The target is a BolA-like protein from Meloidogyne, possibly a single domain of it: MSSDNLQTESILKLLRGQFPEENGDVVKVEDISGGCGAMFKVSVESTQFEGIPKVKQHKMINEVLKKEIKEMHGIVIETKPLKK

The starting binder is an antibody Fv: VH: QVQLVQSGAEVKKPGSSVKVSCKASGGTFSRASIGWVRQAPGQGLEWVGSVILTLGRINYARKFQGRVTITADKSSNIAYMELTSLRFEDTAVYYCARYGGYFVKTPDGSIGEMEVVWGQGTTVTVSS VL: QSALTQPPSASGSPGQSVTISCTGTYNDVEEYNFVSWYQQHAGKVPKLMIFEASKRASGVPDRFSGSKSGNTASLTVSGLQAEDEADYYCSSDDSKLRRQVFGGGTKLTVL

Predicted starting complex, target first:
């Protein structure tokens, strides 16, 4: 028992720790799971992405969620650089 | 490497219940979902329900809502499907399936794998 | 009830290509692009062939390919061989209803 279950709120909290709203960052998380497994869509808009290739932007998301991703069946990631 | 072994065939009367087990060996249910799919003689595959262990979520097809109960125990690696108020049309092979693997999708593409391991099936015959 | 429509049968001669369609209701296939294809030989358990509409599962030959256009997914088997004779099912996840759906299946005959 415990909060070991993967939840939208936990994912959102982790992402907002790295991409805080105070900096103008926007984080959205949606549970898109069907019958086959845990699936989430995450969207992050951040000034931290400015000048960074898309592959590296996605890697930043993966690193933040590295434990949680191991418990997922799939994740859809969208990133968008924000101008400072 | 993961194998799913299901309980043996059952012959049941209308109105009774059946409980089918599905045990993982050579691996665990972790990062997985266990689905239940049935196939009546000469018919196609029909989803019954699933448990998504990482979410603690159980879902049933509308057709079976109220008659099916799916449970799973991570520690023993056994999942169960119980179907009650059996009818002649419930005669089928009942499969468990483990949905594993992981993929990452972005607007520019997708990487990763999906795995599905099927149990050998459990024949349930409803006969009077 | 299945919301994915497949032709009940398809056929081709050895070496030819055959395409099997899978059409969902309104937005089941289009919205999330998580269509899978399963092969089932007579008396055997199903085997995953294609996931995410177009990606081959591990160990699946290159002659199996998948695609999606609008609300229709397609499985194409090129260079048809006798061993490809089987039933083929499409499947999709429904994130709104939290369910999996299978098509009715297509019996592929190699002539």
């Amino acid at each position: 028992m415990s909060s070991d279950n993967l939840q939208t709120e936990s994912i959102l909290k982790l992402l907002r720790g790295q991409f805080p709203e105070e900096n103008g960052d926007v984080v959205k998380v949606e549970d898109i799971s069907g019958g086959c497994g845990a699936m989430f869509k995450v969207s992050v808009e951040s000034t931290q992405f400015e000048g960074i290739p898309k592959v590296k932007q996605h890697k930043m998301i993966n690193e933040v969620l590295k434990k949680e991703i191991k418990e997922m069946h799939g994740i859809v990631i969208e990133t968008k650089p924000l101008k400072k | 490497q993961v194998q799913l072994v299901q309980s043996g065939a059952e012959v049941k009367k209308p109105g009774s219940s059946v409980k089918v087990s599905c045990k993982a060996s050579g691996g665990t249910f972790s990062r997985a979902s266990i689905g239940w799919v049935r196939q009546a003689p000469g018919q196609g595959l029909e989803w019954v329900g699933s448990v998504i262990l990482t979410l603690g979520r159980i879902n049933y097809a509308r057709k079976f809502q109220g008659r099916v109960t799916i449970t799973a125990d991570k520690s023993s690696n056994i999942a169960y499907m119980e179907l009650t108020s059996l009818r002649f049309e419930d005669t089928a092979v009942y499969y468990c399936a483990r949905y594993g693997g992981y993929f990452v999708k972005t607007p520019d593409g997708s990487i990763g794998e999906m795995e599905v391991v099927w149990g050998q099936g459990t024949t349930v015959t409803v006969s009077s | 009830q299945s919301a994915l429509t497949q032709p009940p049968s398809a056929s081709g001669s050895p070496g030819q290509s055959v395409t099997i369609s899978c059409t969902g209701t309104y937005n089941d296939v289009e919205e999330y692009n998580f269509v899978s294809w399963y092969q089932q030989h007579a008396g055997k358990v199903p085997k995953l062939m294609i996931f995410e509409a177009s990606k081959r599962a591990s160990g699946v030959p290159d002659r199996f390919s998948g695609s999606k256009s609008g609300n229709t997914a397609s499985l194409t088997v090129s260079g048809l061989q006798a061993e490809d004779e089987a039933d083929y099912y499409c499947s999709s996840d429904d994130s709104k209803l939290r369910r999996q759906v299978f098509g009715g299946g297509t019996k592929l005959t190699v002539l």

The site includes the target's Ile32–Ala38 loop, flanked by Asp31, Met39 and Phe40, and a stretch running from helical Ile69 through His73 into the Gly74–Glu78 strand. Binder residues are marked heavy or light, and numbering is sequential along each chain. All structures and binding effects are computed rather than measured, with a model's rating of the interface deciding each outcome.

Problem: How does heavy Leu55Phe/Asp108Ser, in CDR-H2 and CDR-H3, compare with the start?

Solution: Predicted binding is weaker. The phenylalanine keeps target Ala38 and Phe40 but loses Leu6, whose backbone bond to heavy Thr54 also disappears. The ring may fit poorly, though the serine also gives up a faint contact with target Lys54.

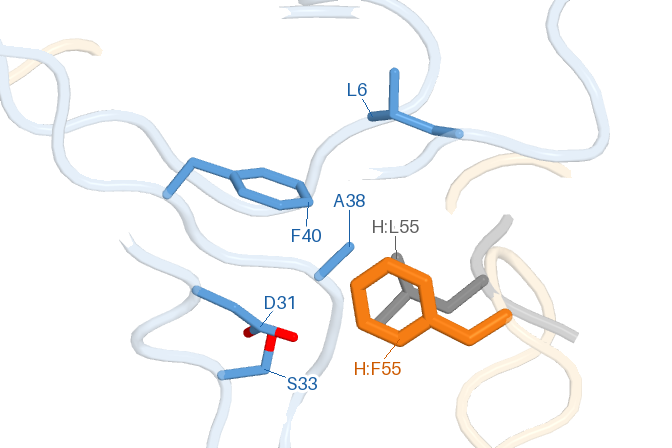
Heavy Leu55Phe is shown near target Leu6, Ala38 and Phe40, with the old side chain gray, the new orange and target residues blue. Here and below, any dashes link polar atoms that lie close in one sampled model; only those that persist from model to model count as bonds in the text.

Problem: What follows from heavy Phe103Tyr with light Asp93Ser, one in each CDR3?

Solution: The pair is predicted to be harmful. Tyrosine retains the backbone bonds to target His73 and Ile75 but no longer rests against His73 and Gly74. Serine loses aspartate's hydrogen bonds to the target's Gly35 and Cys36 backbone. Either loss could matter.

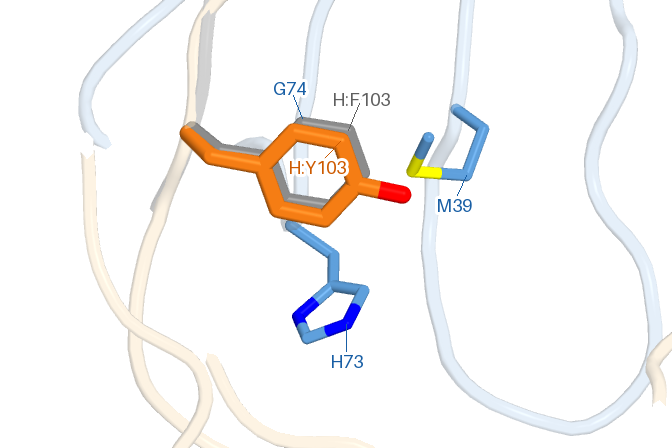
Heavy Phe103Tyr appears with target Met39, His73 and Gly74.

Problem: How does heavy Pro107His fare alongside light Arg98Tyr in CDR-L3?

Solution: This candidate is inferior by the score. Histidine meets target Glu78 as proline does. Tyrosine, however, forfeits arginine's salt bridge to target Asp31 and its bonds to the Asp31 and Ser33 backbone, the likelier cost.

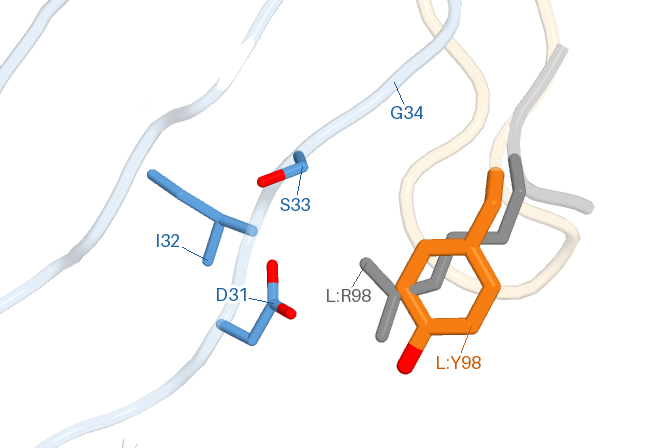
Light Arg98Tyr lies beside target Asp31 through Gly34.

Problem: What about light Arg98Asn with heavy Asn59Glu in CDR-H2?

Solution: Predicted binding is greatly reduced. Light Asn98 still bonds to the target's Ser33 backbone but loses Asp31, and heavy Glu59 drops a glancing contact with target Gly34. Removing a positive charge while adding a negative one may be especially costly near this acidic target residue, Asp31.

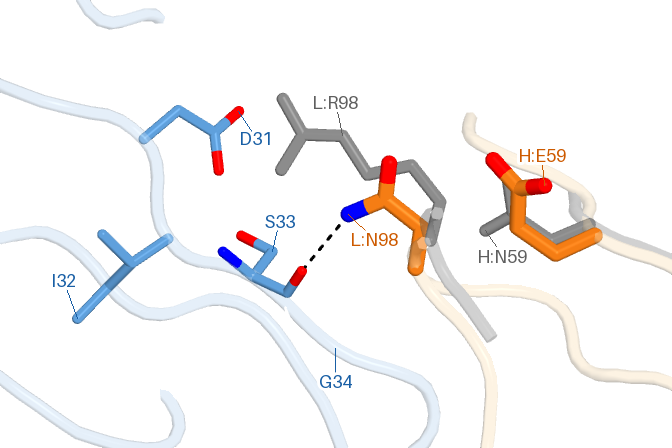
Light Arg98Asn and heavy Asn59Glu appear with target Asp31 through Gly34.

Problem: What does heavy Thr54Ser/Tyr102Phe, in CDR-H2 and CDR-H3, do?

Solution: Predicted binding is stronger, and this candidate becomes the current lead. Serine preserves threonine's contacts with target Leu6 and Glu71. Phenylalanine keeps target Ile69 and Ile75 and adds Met72, His73 and Gly74. Shedding the hydroxyl may let the ring settle closer, although neither edit is tested alone.

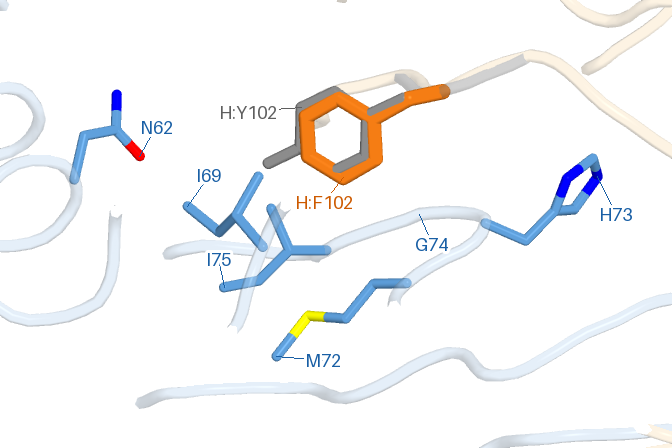
Heavy Tyr102Phe is shown with target Ile69 and Met72 through Ile75.

Problem: How does heavy Ser33Leu/Gly100His, in CDR-H1 and CDR-H3, compare with the current lead?

Solution: It is predicted to be severely damaging. Leucine replaces hydrogen bonds to the target's Cys36 and Gly37 backbone with nonpolar contact. Heavy positions 100 and 101 both lose backbone bonds to target His73, suggesting that the added bulk distorts a close fit.

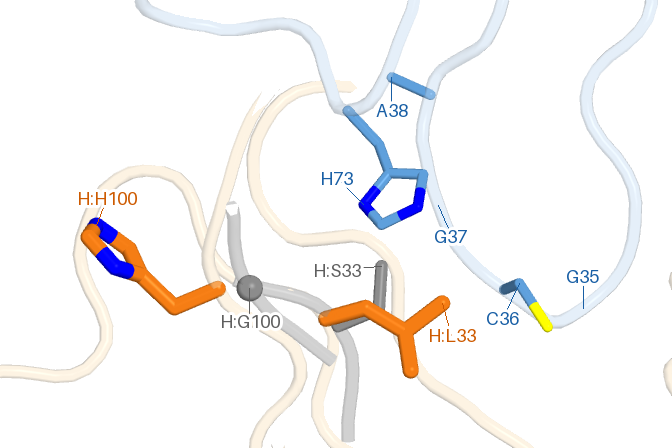
Heavy Ser33Leu/Gly100His appears near target Cys36, Gly37 and His73.

Problem: What happens when heavy Ser33Ala accompanies light Arg98Glu?

Solution: Predicted binding is reduced. Alanine touches target Cys36 without serine's hydrogen bonds. Glutamate loses arginine's salt bridge and hydrogen bonds, and target Asp31 may repel it.

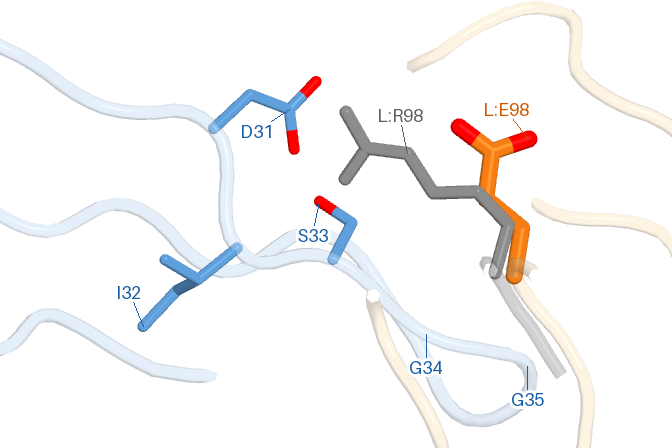
Light Arg98Glu is drawn with target Asp31 through Gly35.

Problem: Where does heavy Lys105Arg in CDR-H3, with light Tyr32Gly in CDR-L1, rank?

Solution: It is superior by the score, and both edits join the current lead. Arginine keeps lysine's backbone pairing with target Ile75 and Ile77 and its contact with Val76. Glycine gives up target Ile32 and Lys41, but light Phe34 gains target Cys36 and His73, and light Asp93 bonds to target Gly34. Removing the ring may let its neighbours approach, though the edits' contributions cannot be separated.

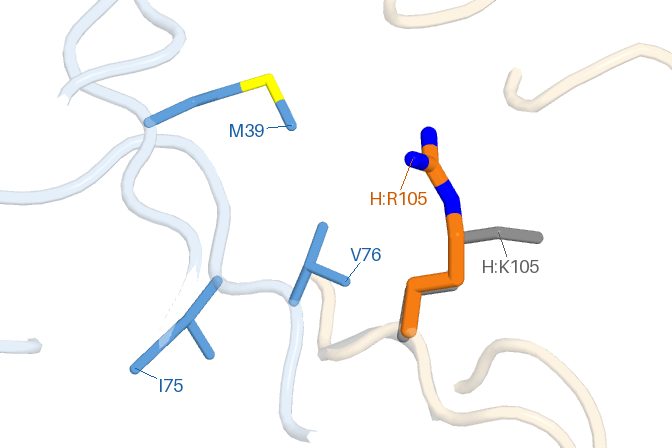
Heavy Lys105Arg appears with target Met39, Ile75 and Val76.

Problem: What is the effect of heavy Ser33Ala/Glu113Asp?

Solution: It is predicted to be harmless, without displacing the current lead. Alanine trades a hydrogen bond to target Cys36 for packing, while heavy position 113 in CDR-H3 stays uninvolved. This points to light Arg98Glu as the main liability in the earlier alanine candidate.

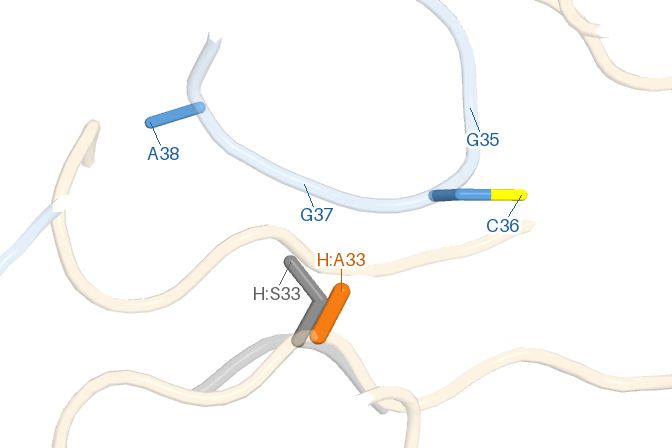
Heavy Ser33Ala sits beside target Gly35 through Ala38.

Problem: How do heavy Ile111Thr and light Leu97Asp, both in CDR3 loops, fare?

Solution: Predicted binding is essentially unchanged, so the current lead stays. Neither position steadily engages the target before or after, which probably explains why polar replacements are tolerated.

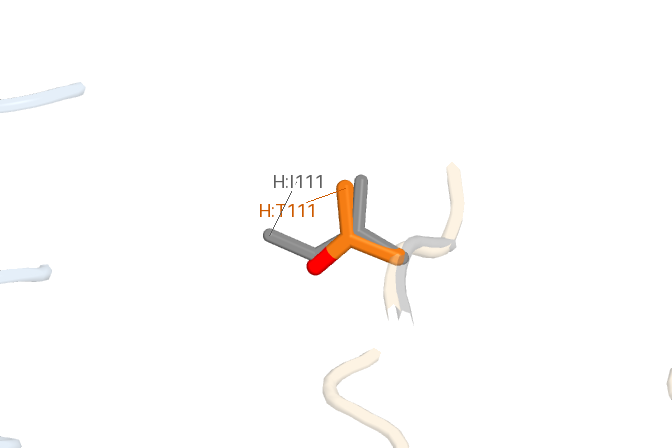
Heavy Ile111Thr is shown with no target residue near enough to draw.

Problem: What comes of heavy Arg31Tyr in CDR-H1 with light Asp93Val?

Solution: Predicted binding is much weaker. Tyrosine still touches target Glu71 but cannot form arginine's salt bridge. Valine stays against the target loop but loses the hydrogen bonds to Gly34, Gly35 and Cys36. Packing alone seems a poor substitute for these polar links.

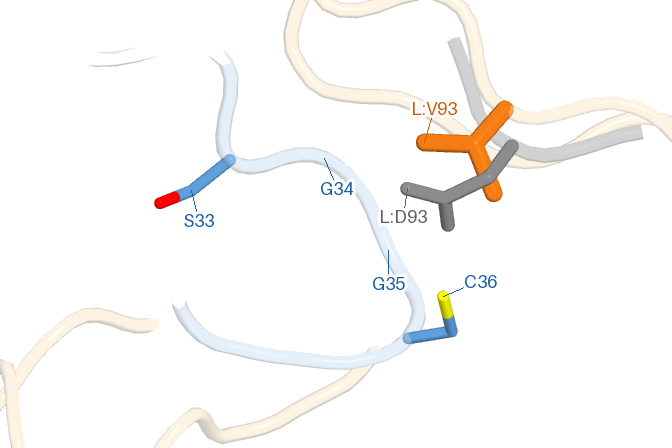
Light Asp93Val appears with target Ser33 through Cys36.

Problem: How does heavy Phe103Tyr/Val104Gly affect the design?

Solution: It is predicted to be very harmful. Tyrosine again preserves the backbone pairing, but glycine removes valine's hydrophobic packing against target Ile75 and Ile77 and may loosen CDR-H3. Since the tyrosine also occurs in an earlier inferior candidate, glycine cannot take all the blame.

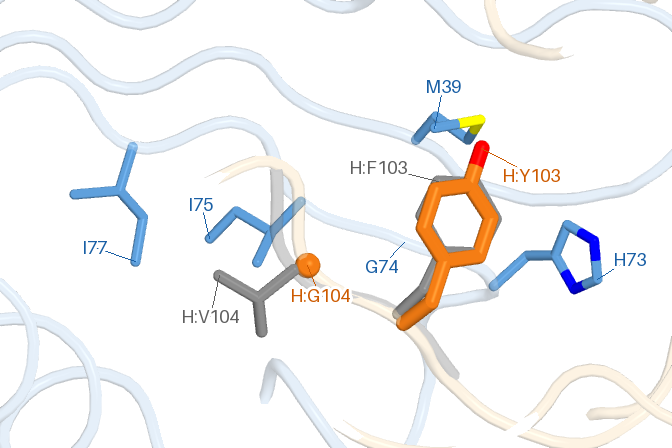
Heavy Phe103Tyr/Val104Gly is drawn with target Met39, His73, Ile75 and Ile77.

Problem: What results from heavy Arg31His/Leu55Thr?

Solution: By the score, the candidate is inferior. Histidine offers target Glu71 a hydrogen bond in place of a salt bridge. Threonine loses target Leu6 and Phe40 and only grazes Ala38, so it is probably too short and polar for this patch.

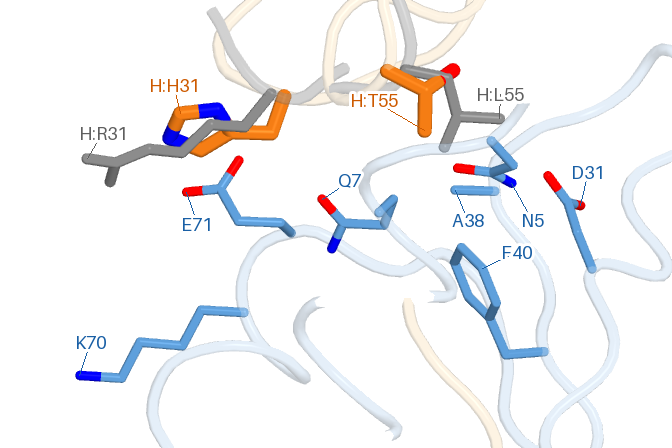
Heavy Arg31His/Leu55Thr appears with target Ala38, Phe40 and Glu71.

Problem: What does heavy Gly101Asp/Asp108Tyr, within CDR-H3, bring?

Solution: Predicted binding is sharply reduced. Tyrosine gains packing against target Lys54, but aspartate loses glycine's backbone bond to target His73. Light Asp93 and Arg98 also lose hydrogen bonds to target Gly34 and Asp31, respectively, hinting that the disturbance spreads across the interface.

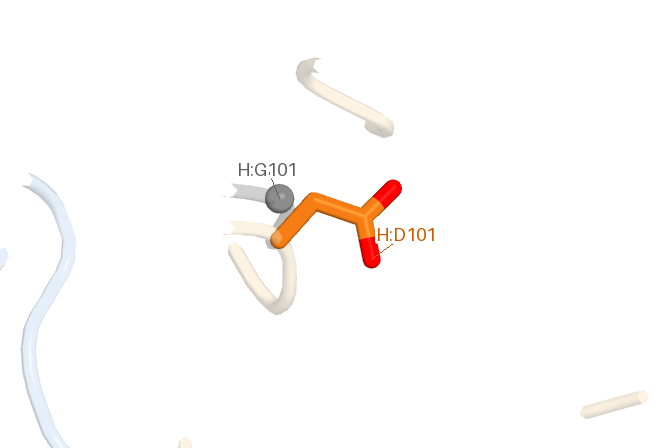
Heavy Gly101Asp is shown without target residues, none being close enough to draw.

Problem: How does heavy Arg57Ser in CDR-H2 combine with light Asp93Asn?

Solution: The combination is predicted to be damaging. Serine abandons the salt bridge to target Asp31. Asparagine, despite its similar shape, loses aspartate's bonds to the target's Gly34–Cys36 backbone. That loop may prefer a carboxylate, consistent with the serine and valine candidates, although each carries another edit.

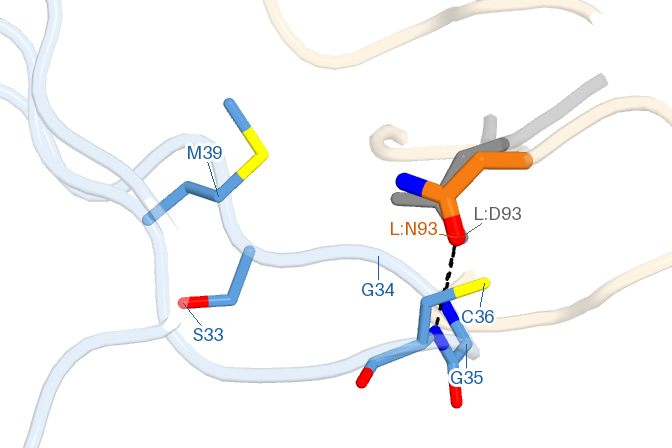
Light Asp93Asn lies near target Ser33 through Cys36 and Met39.

The best design carries heavy Thr54Ser/Tyr102Phe/Lys105Arg and light Tyr32Gly. Its interface is confidently modelled, and its predicted binding is far stronger than the start's.

Its sequence is: VH: QVQLVQSGAEVKKPGSSVKVSCKASGGTFSRASIGWVRQAPGQGLEWVGSVILSLGRINYARKFQGRVTITADKSSNIAYMELTSLRFEDTAVYYCARYGGFFVRTPDGSIGEMEVVWGQGTTVTVSS VL: QSALTQPPSASGSPGQSVTISCTGTYNDVEEGNFVSWYQQHAGKVPKLMIFEASKRASGVPDRFSGSKSGNTASLTVSGLQAEDEADYYCSSDDSKLRRQVFGGGTKLTVL

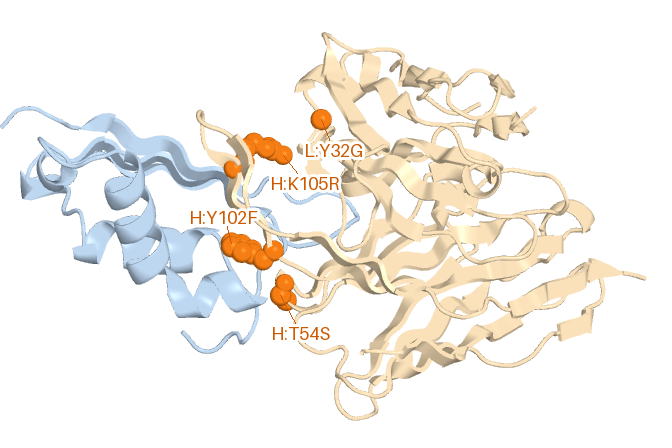
The whole complex shows the target in pale blue, the binder in pale orange and side chains differing from the start as orange spheres.

For this target, the predictions favor a CDR-H3 that pairs its backbone with target His73, Ile75 and Ile77, supported by hydrophobic heavy Phe102, Phe103 and Val104 and preceded by glycines at heavy 100 and 101. They favor a carboxylate at light 93 for the target's glycine-rich loop, arginines at light 98 and heavy 57 for target Asp31, and arginine at heavy 31 for target Glu71. Leucine at heavy 55 suits the target's Leu6, Ala38 and Phe40 patch. Heavy Ser54 is favored together with heavy Phe102, and heavy Arg105 together with light Gly32.

Because the edits come in pairs, these individual preferences remain inferences. The predictions argue against bulk at heavy 33, 100 and 101, tyrosine at heavy 103, stripping the side chain from heavy 104, and neutralizing or reversing the charged anchors.